# Designing a minibinder against a bacterial zinc ribbon protein

A tryptophan stands out on one helix of the target, a putative zinc ribbon domain-containing protein from bacteria. Around it lie charged side chains, a second tryptophan and loops bearing cysteines.

Target sequence, possibly a single domain: MNCESCAIPMPKPEDHGAGDITNKYCKFCAPDGNLRNREEVRQGWIKALMRWEKISIQEAEKKVDEAMPKMPAWRDS

Starting minibinder, 80 residues: MFENLSLDELAIKLVKALKERKEDEIEEILEVAEKKSEKVYEKFKHLASFASQFAGTNFVKLPGFFPLLDDIKDEVDEEQ

This is the structural model for those sequences.
Amino acid sequence: MNCESCAIPMPKPEDHGAGDITNKYCKFCAPDGNLRNREEVRQGWIKALMRWEKISIQEAEKKVDEAMPKMPAWRDS
Amino acid sequence: MFENLSLDELAIKLVKALKERKEDEIEEILEVAEKKSEKVYEKFKHLASFASQFAGTNFVKLPGFFPLLDDIKDEVDEEQ
């Protein structure tokens, strides 16, 4: 099973939100078992991308905004 | 040699090796990480599993790449 918010594989119960193997969202996107707010998730991904890619906030926002709607959790948001 | 690298440096090398699909290099990096930190090793394996599952695509553009790397960085910083 892969997270419907971010696509990571969730082979272990602990990879799922709240450790619940029936949860379709991972521990990063749903740490208490409920999917985080869209803007909160978006800001976290922007910061992470800038941390690793050493790119401007404008470029990071563009990449996240292109990738995020492709995920099942976010395609209608 | 990978055994002389910090966990931060190993993480950078791992991402590069995964992008280039250098299987022998990936295995060596994982072996070295396991000797240095079991917690970091588990997170490296999670990233490698993600990359392997999406080998036909550019996995670094998938959103899951970023939380996995942040998780690795957080664990590495905690170990130091």

Every structure and binding verdict here comes from computation, with no experiment behind it.

The starting binder meets the target with helices 3 and 4, the latter running from the target's C6 loop toward its R51 and W52. Each mutant is built on, and compared with, the best design so far, called the reference.

## S49->T, P63->Y and L68->H

The predicted binding outlook for S49->T, P63->Y and L68->H is strongly negative. In the reference, binder S49 grazes target P9, P63 nestles against target C6, W45, A67 and M71, and L68 touches target I8. The mutant cannot be placed reliably. Tyrosine may crowd the proline's niche, and histidine may suit I8 poorly, but the effects cannot be separated.

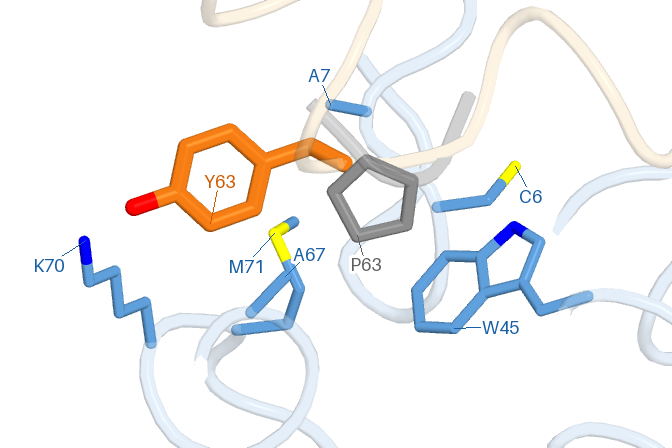
P63->Y near target C6, W45, A67 and M71, with the old side chain gray, the new one orange and target residues blue. These views use one predicted model apiece and draw its polar contacts as dashes; some don't hold up in repeat predictions, and the text doesn't count them.

## G64->D

Checked in silico, G64->D looks like a major downgrade. Binder G64, in helix 4, forms a backbone-to-backbone hydrogen bond with target C6, and the mutant has no dependable binding position. Such a close approach probably leaves little room for a side chain.

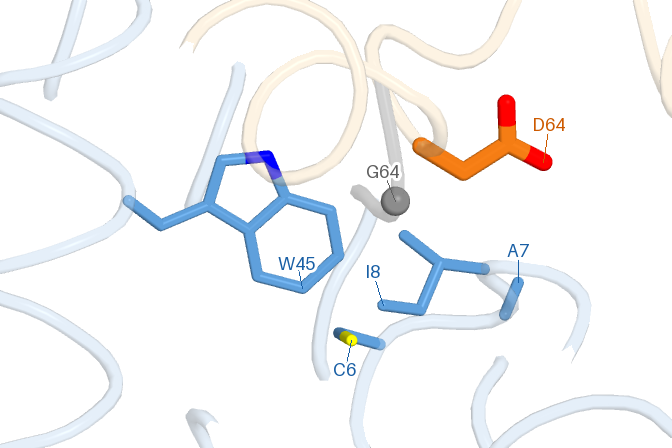
G64->D beside target C6, A7, I8 and W45.

## L69->P

A quick computational pass on L69->P suggests it hurts binding badly. Binder L69 lies against target W52, and with proline the placement becomes uncertain. Proline lacks both leucine's reach and a backbone NH, so it may distort helix 4 as well as give up the contact.

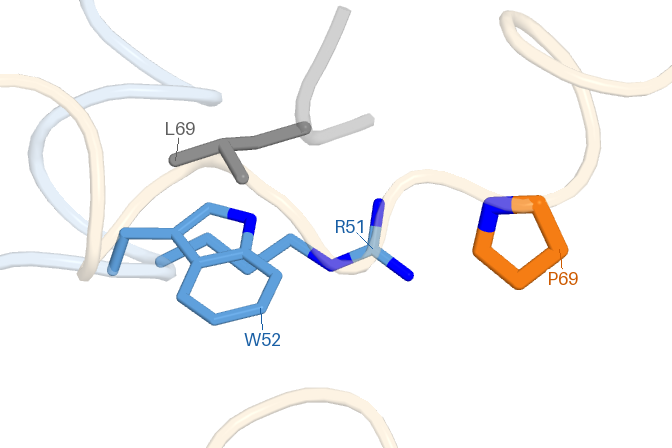
L69->P near target R51 and W52, with the mutant overlaid on the earlier pose.

## D74->N

With D74->N, the binder is predicted to hold the target about as before. The salt bridge from this helix 4 position to target R51 becomes a hydrogen bond. The charge seems dispensable, perhaps because other binder acids can serve R51. The reference keeps D74.

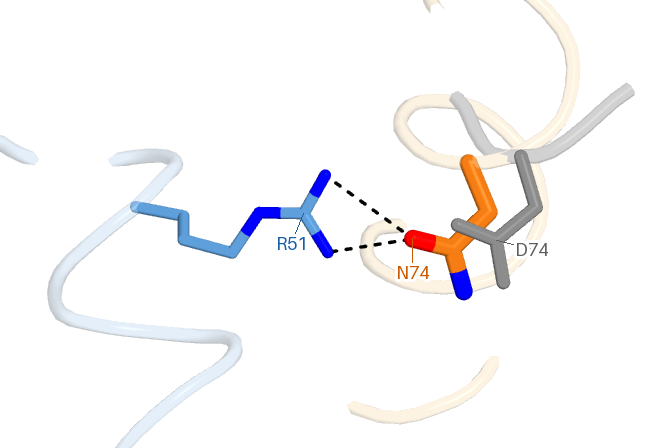
D74->N next to target R51.

## P67->V

For P67->V, the computed outlook is strongly positive. Binder P67 touches only target F28, whereas valine reaches target C6, I8, F28 and W45. Its branched, nonpolar side chain appears to fill this hydrophobic hollow, and removing a proline may also steady helix 4. Elsewhere, binder I12 gains target W52 while binder F50 leaves target I8. This mutant becomes the reference.

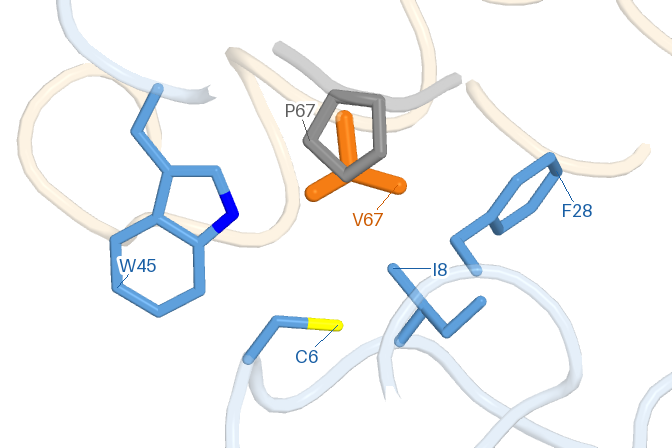
P67->V among target C6, I8, F28 and W45.

## V67->Q

Modelled in silico, V67->Q looks like a steep step down. Glutamine retains only target F28, and binder A11 and I12 lose target W52, although binder K73 picks it up. A polar amide is probably a poor match for the hollow. Since glutamine favors helices, valine's advantage likely involves its fit as well as the removal of proline.

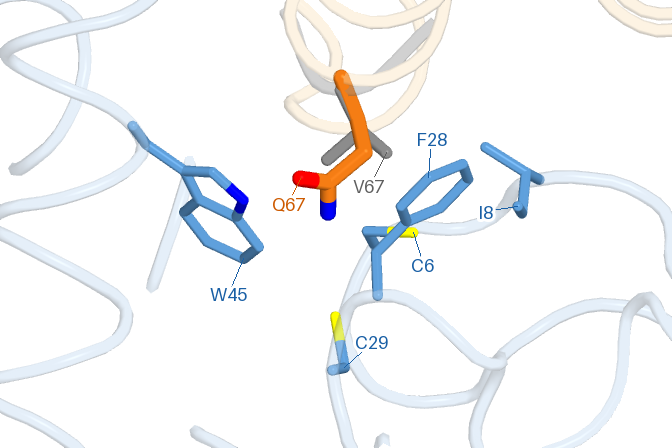
V67->Q with target C6, I8, F28, C29 and W45.

## F65->H

On a quick pass, F65->H is predicted to hurt binding considerably. Binder F65, in helix 4, only brushes target E53, and histidine makes no lasting target contact. Binder V67 also loses target I8, which binder F50 regains. These small changes hardly explain the drop, though the larger ring may help support the binder's interface.

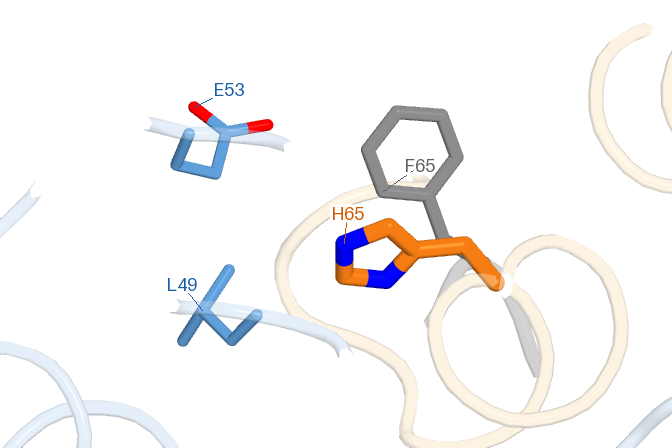
F65->H near target L49 and E53.

## H46->Y

With H46->Y, the model expects the binder to grip more avidly. In helix 3, histidine rests on target P9 and hydrogen-bonds to its backbone. Tyrosine instead meets target F28, a natural partner for an aromatic ring.

Binder F50 lets go of target A7 and P9, and binder K43 no longer sits near the like-charged target K27. In helix 1, D8 gains a salt bridge to target R51 and a contact with W52, while I12 reaches target K54. The benefit may be spread across these changes, and Y46 joins the reference.

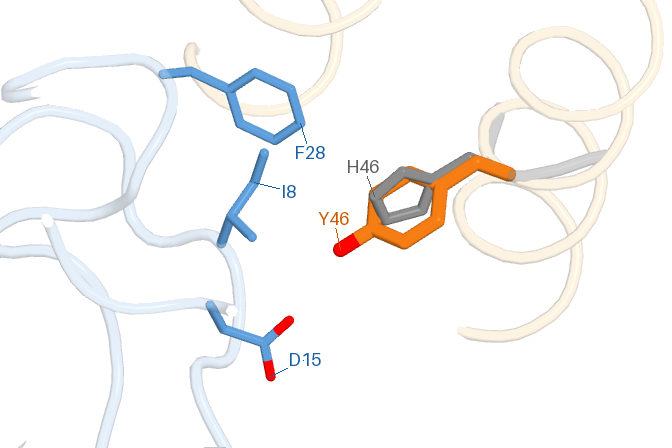
H46->Y near target I8, D15 and F28, with the old binder overlaid on the new pose.

## K19->Q, D70->W and V76->I

The modelled outlook for K19->Q, D70->W and V76->I is sharply negative. Binder K19, in helix 1, loses its salt bridge to target E53, though also its unfavorable proximity to target K63. Binder position 70, which now touches target G44 in the reference, moves to target A48 as tryptophan. Isoleucine at 76 fails to keep valine's contact with target W52. Any of these could contribute.

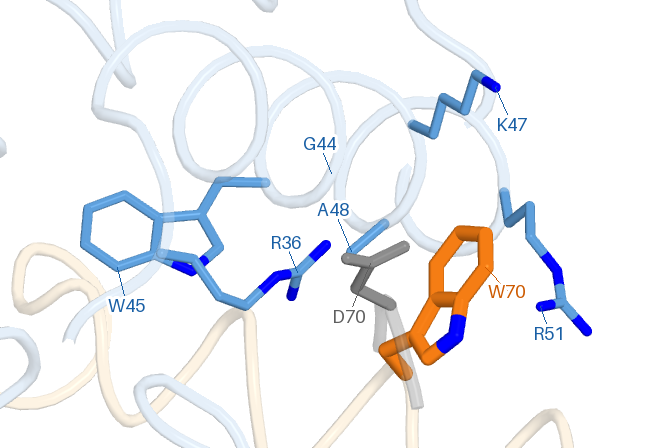
D70->W with target R36, G44, A48 and R51.

## D70->E

Checked in silico, D70->E on its own looks like a large downgrade. The longer acid leaves target G44 for A48 and R51, forming a salt bridge with R51 and a hydrogen bond with W52. However, the binder shifts: its D8 loses target R51 and W52, and its A11 loses W52. Attractive local contacts seem to come at the expense of helix 1's seating. The reference keeps D70.

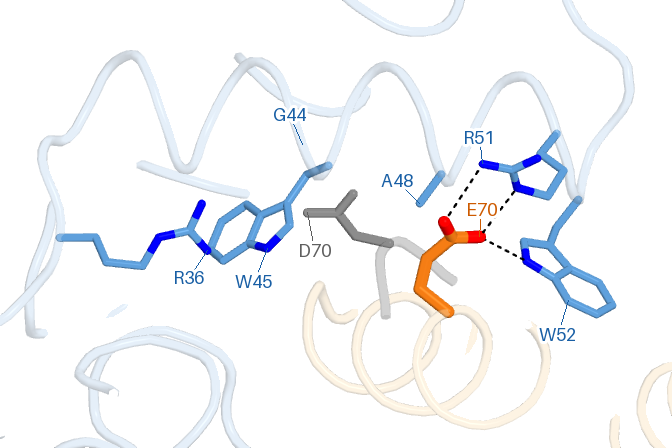
D70->E near target G44, A48, R51 and W52.

## K19->G, F66->G and I72->V

A quick computational pass on K19->G, F66->G and I72->V points to severely weakened binding. In the reference, binder K19 pairs with target E53, F66 covers target W45, L49, K63, V64 and A67, and I72 leans on target W52. The mutant finds no trustworthy arrangement. All three substitutions trim interface side chains, and glycines can loosen helices, so no single cause stands out.

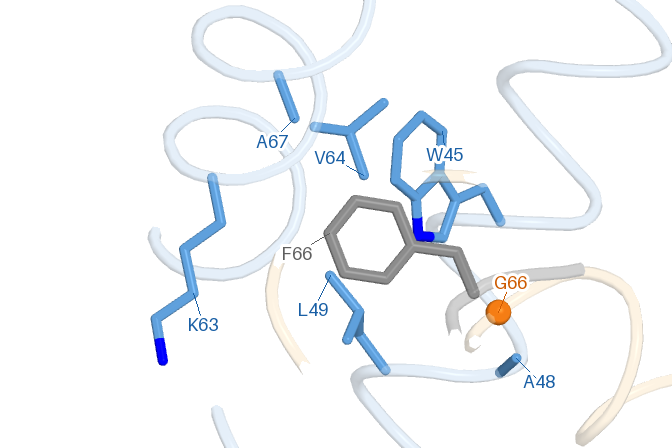
F66->G facing target W45, L49, K63, V64 and A67.

## Y46->I, P63->G and F66->M

With Y46->I, P63->G and F66->M, the binder is expected to hold the target far less avidly. Isoleucine at 46 loses target F28, and glycine at 63 only skims target C6 and W45. Methionine at 66 keeps phenylalanine's partners, while binder V67 loses target I8. The lost contacts cast suspicion on positions 46 and 63, but do not show that methionine is harmless.

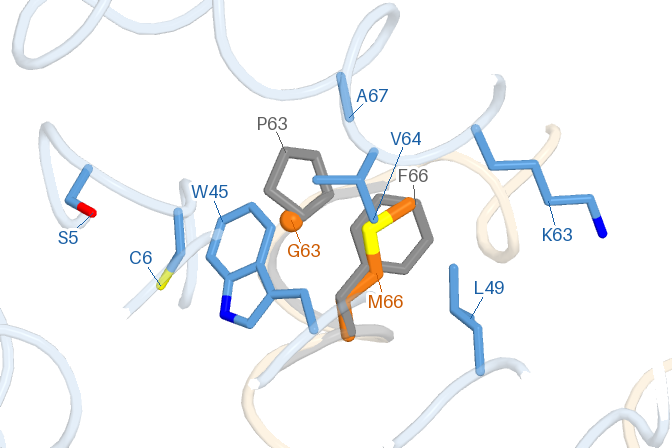
F66->M and P63->G with target C6, W45, L49, V64 and A67.

## I12->F

The predicted outlook for I12->F is negative. In helix 1, binder I12 touches target W52 and K54, whereas phenylalanine keeps only K54. The larger, flat ring may fit less well beside the tryptophan.

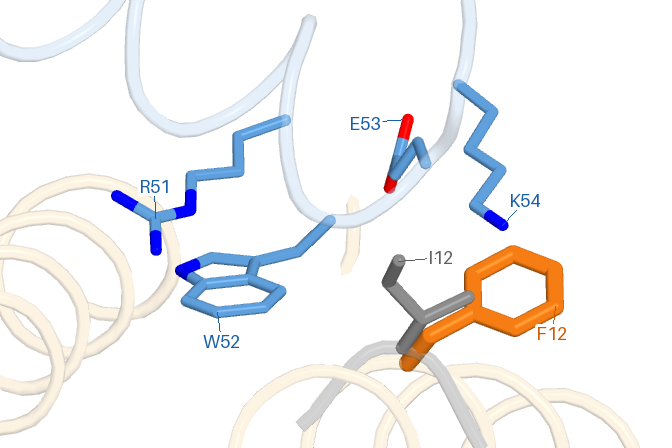
I12->F beside target W52 and K54.

## V15->L, F65->Y and D70->E

Checked in silico, V15->L, F65->Y and D70->E together look like an upgrade. Leucine at binder position 15 turns a glancing contact with target W52 into a firm one. Tyrosine at 65 keeps the large ring and adds a hydrogen bond to target E53. Glutamate at 70 stays on target G44 and forms a salt bridge with target R36.

Binder I12 loses target W52, and binder K19 and F66 move away from target K63. All three substitutions enter the reference, with no individual credit. D70->E alone fares much worse and pairs with R51, so its behavior apparently depends on its neighbors.

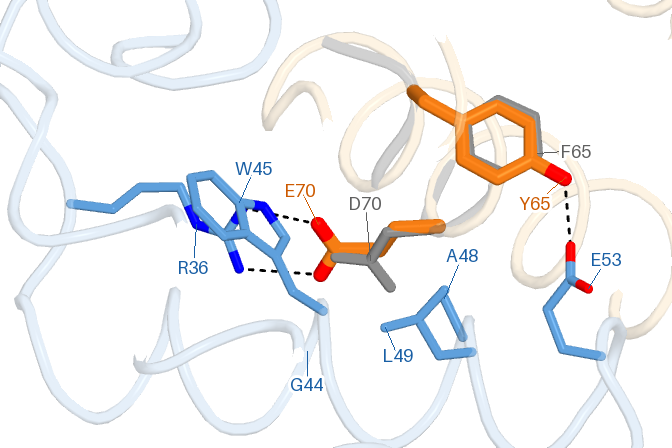
D70->E and F65->Y with target R36, G44, L49 and E53.

## K73->E

A quick pass on K73->E predicts serious harm to binding. Binder K73 lies along target K47, R51 and W52. An acid might seem suited to these basic neighbors, yet the mutant has no reliable docking position. Lysine's long hydrocarbon stem may be what matters, or another acid may be unwelcome among binder E70, D74 and D77.

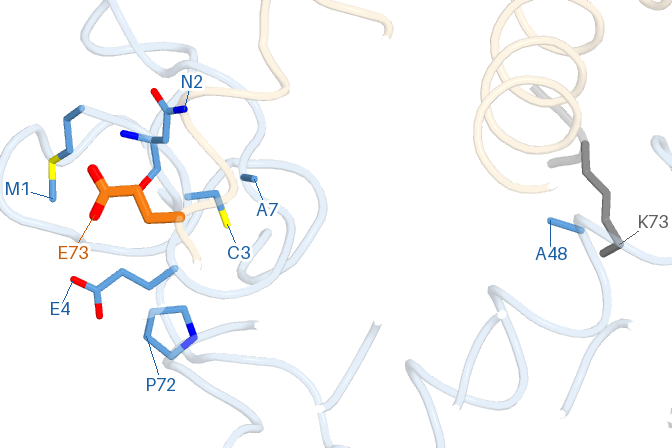
K73->E overlaid on the earlier pose, with target residues including M1, N2, C3, E4 and A48.

## G64->L

With G64->L, the binder is predicted to bind much less avidly. Leucine keeps the backbone hydrogen bond to target C6 and touches target I8, but binder V67 and L68 both lose I8. The new side chain seems to displace better contacts. With aspartate also faring badly, lack of space is the likely explanation.

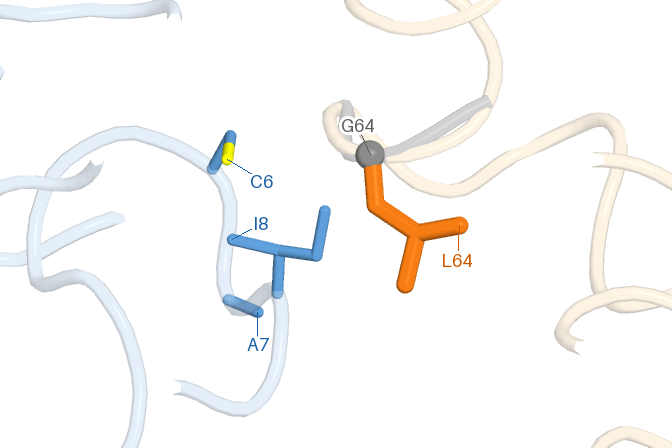
G64->L against target C6, A7 and I8.

## The resulting design

The best design carries V15->L, H46->Y, F65->Y, P67->V and D70->E. Its predicted binding is far better than the start's, and its interface is modelled with confidence.

Final sequence: MFENLSLDELAIKLLKALKERKEDEIEEILEVAEKKSEKVYEKFKYLASFASQFAGTNFVKLPGYFVLLEDIKDEVDEEQ

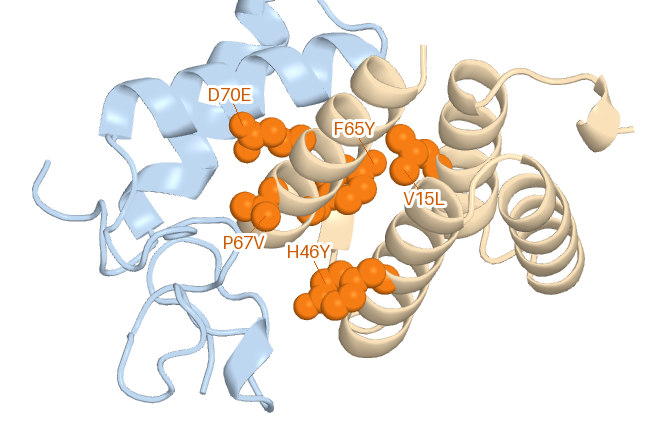
The whole final complex, with the target pale blue, the binder pale orange and side chains that differ from the start as orange spheres.

## What the target asks of a binder

The predictions favor an unbroken helix 4 with a compact start: binder P63 against target W45 and M71, and G64 at the backbone of target C6. Binder position 67 prefers a small, branched hydrophobe among target C6, I8, F28 and W45. Beside it, binder F66 covers target W45 and L49, and L68 covers target I8 and F28. Tyrosine suits binder position 46, against target F28.

Target W52 is best surrounded by aliphatic side chains from helices 1 and 4, here A11, L15, L69, I72, V76 and the stem of K73. Around the edge, binder D8 and D77 pair with target R51, and K19 and Y65 with target E53. Binder E70 pairs with target R36, but is favored only in the company of L15 and Y65. The charge at binder position 74 appears optional.

In the binder, the predictions argue against side chains at 64, glutamine or proline at 67, proline at 69, histidine at 65, phenylalanine at 12 and glutamate at 73. They also discourage new contacts that pull neighboring residues off the target's I8 or W52.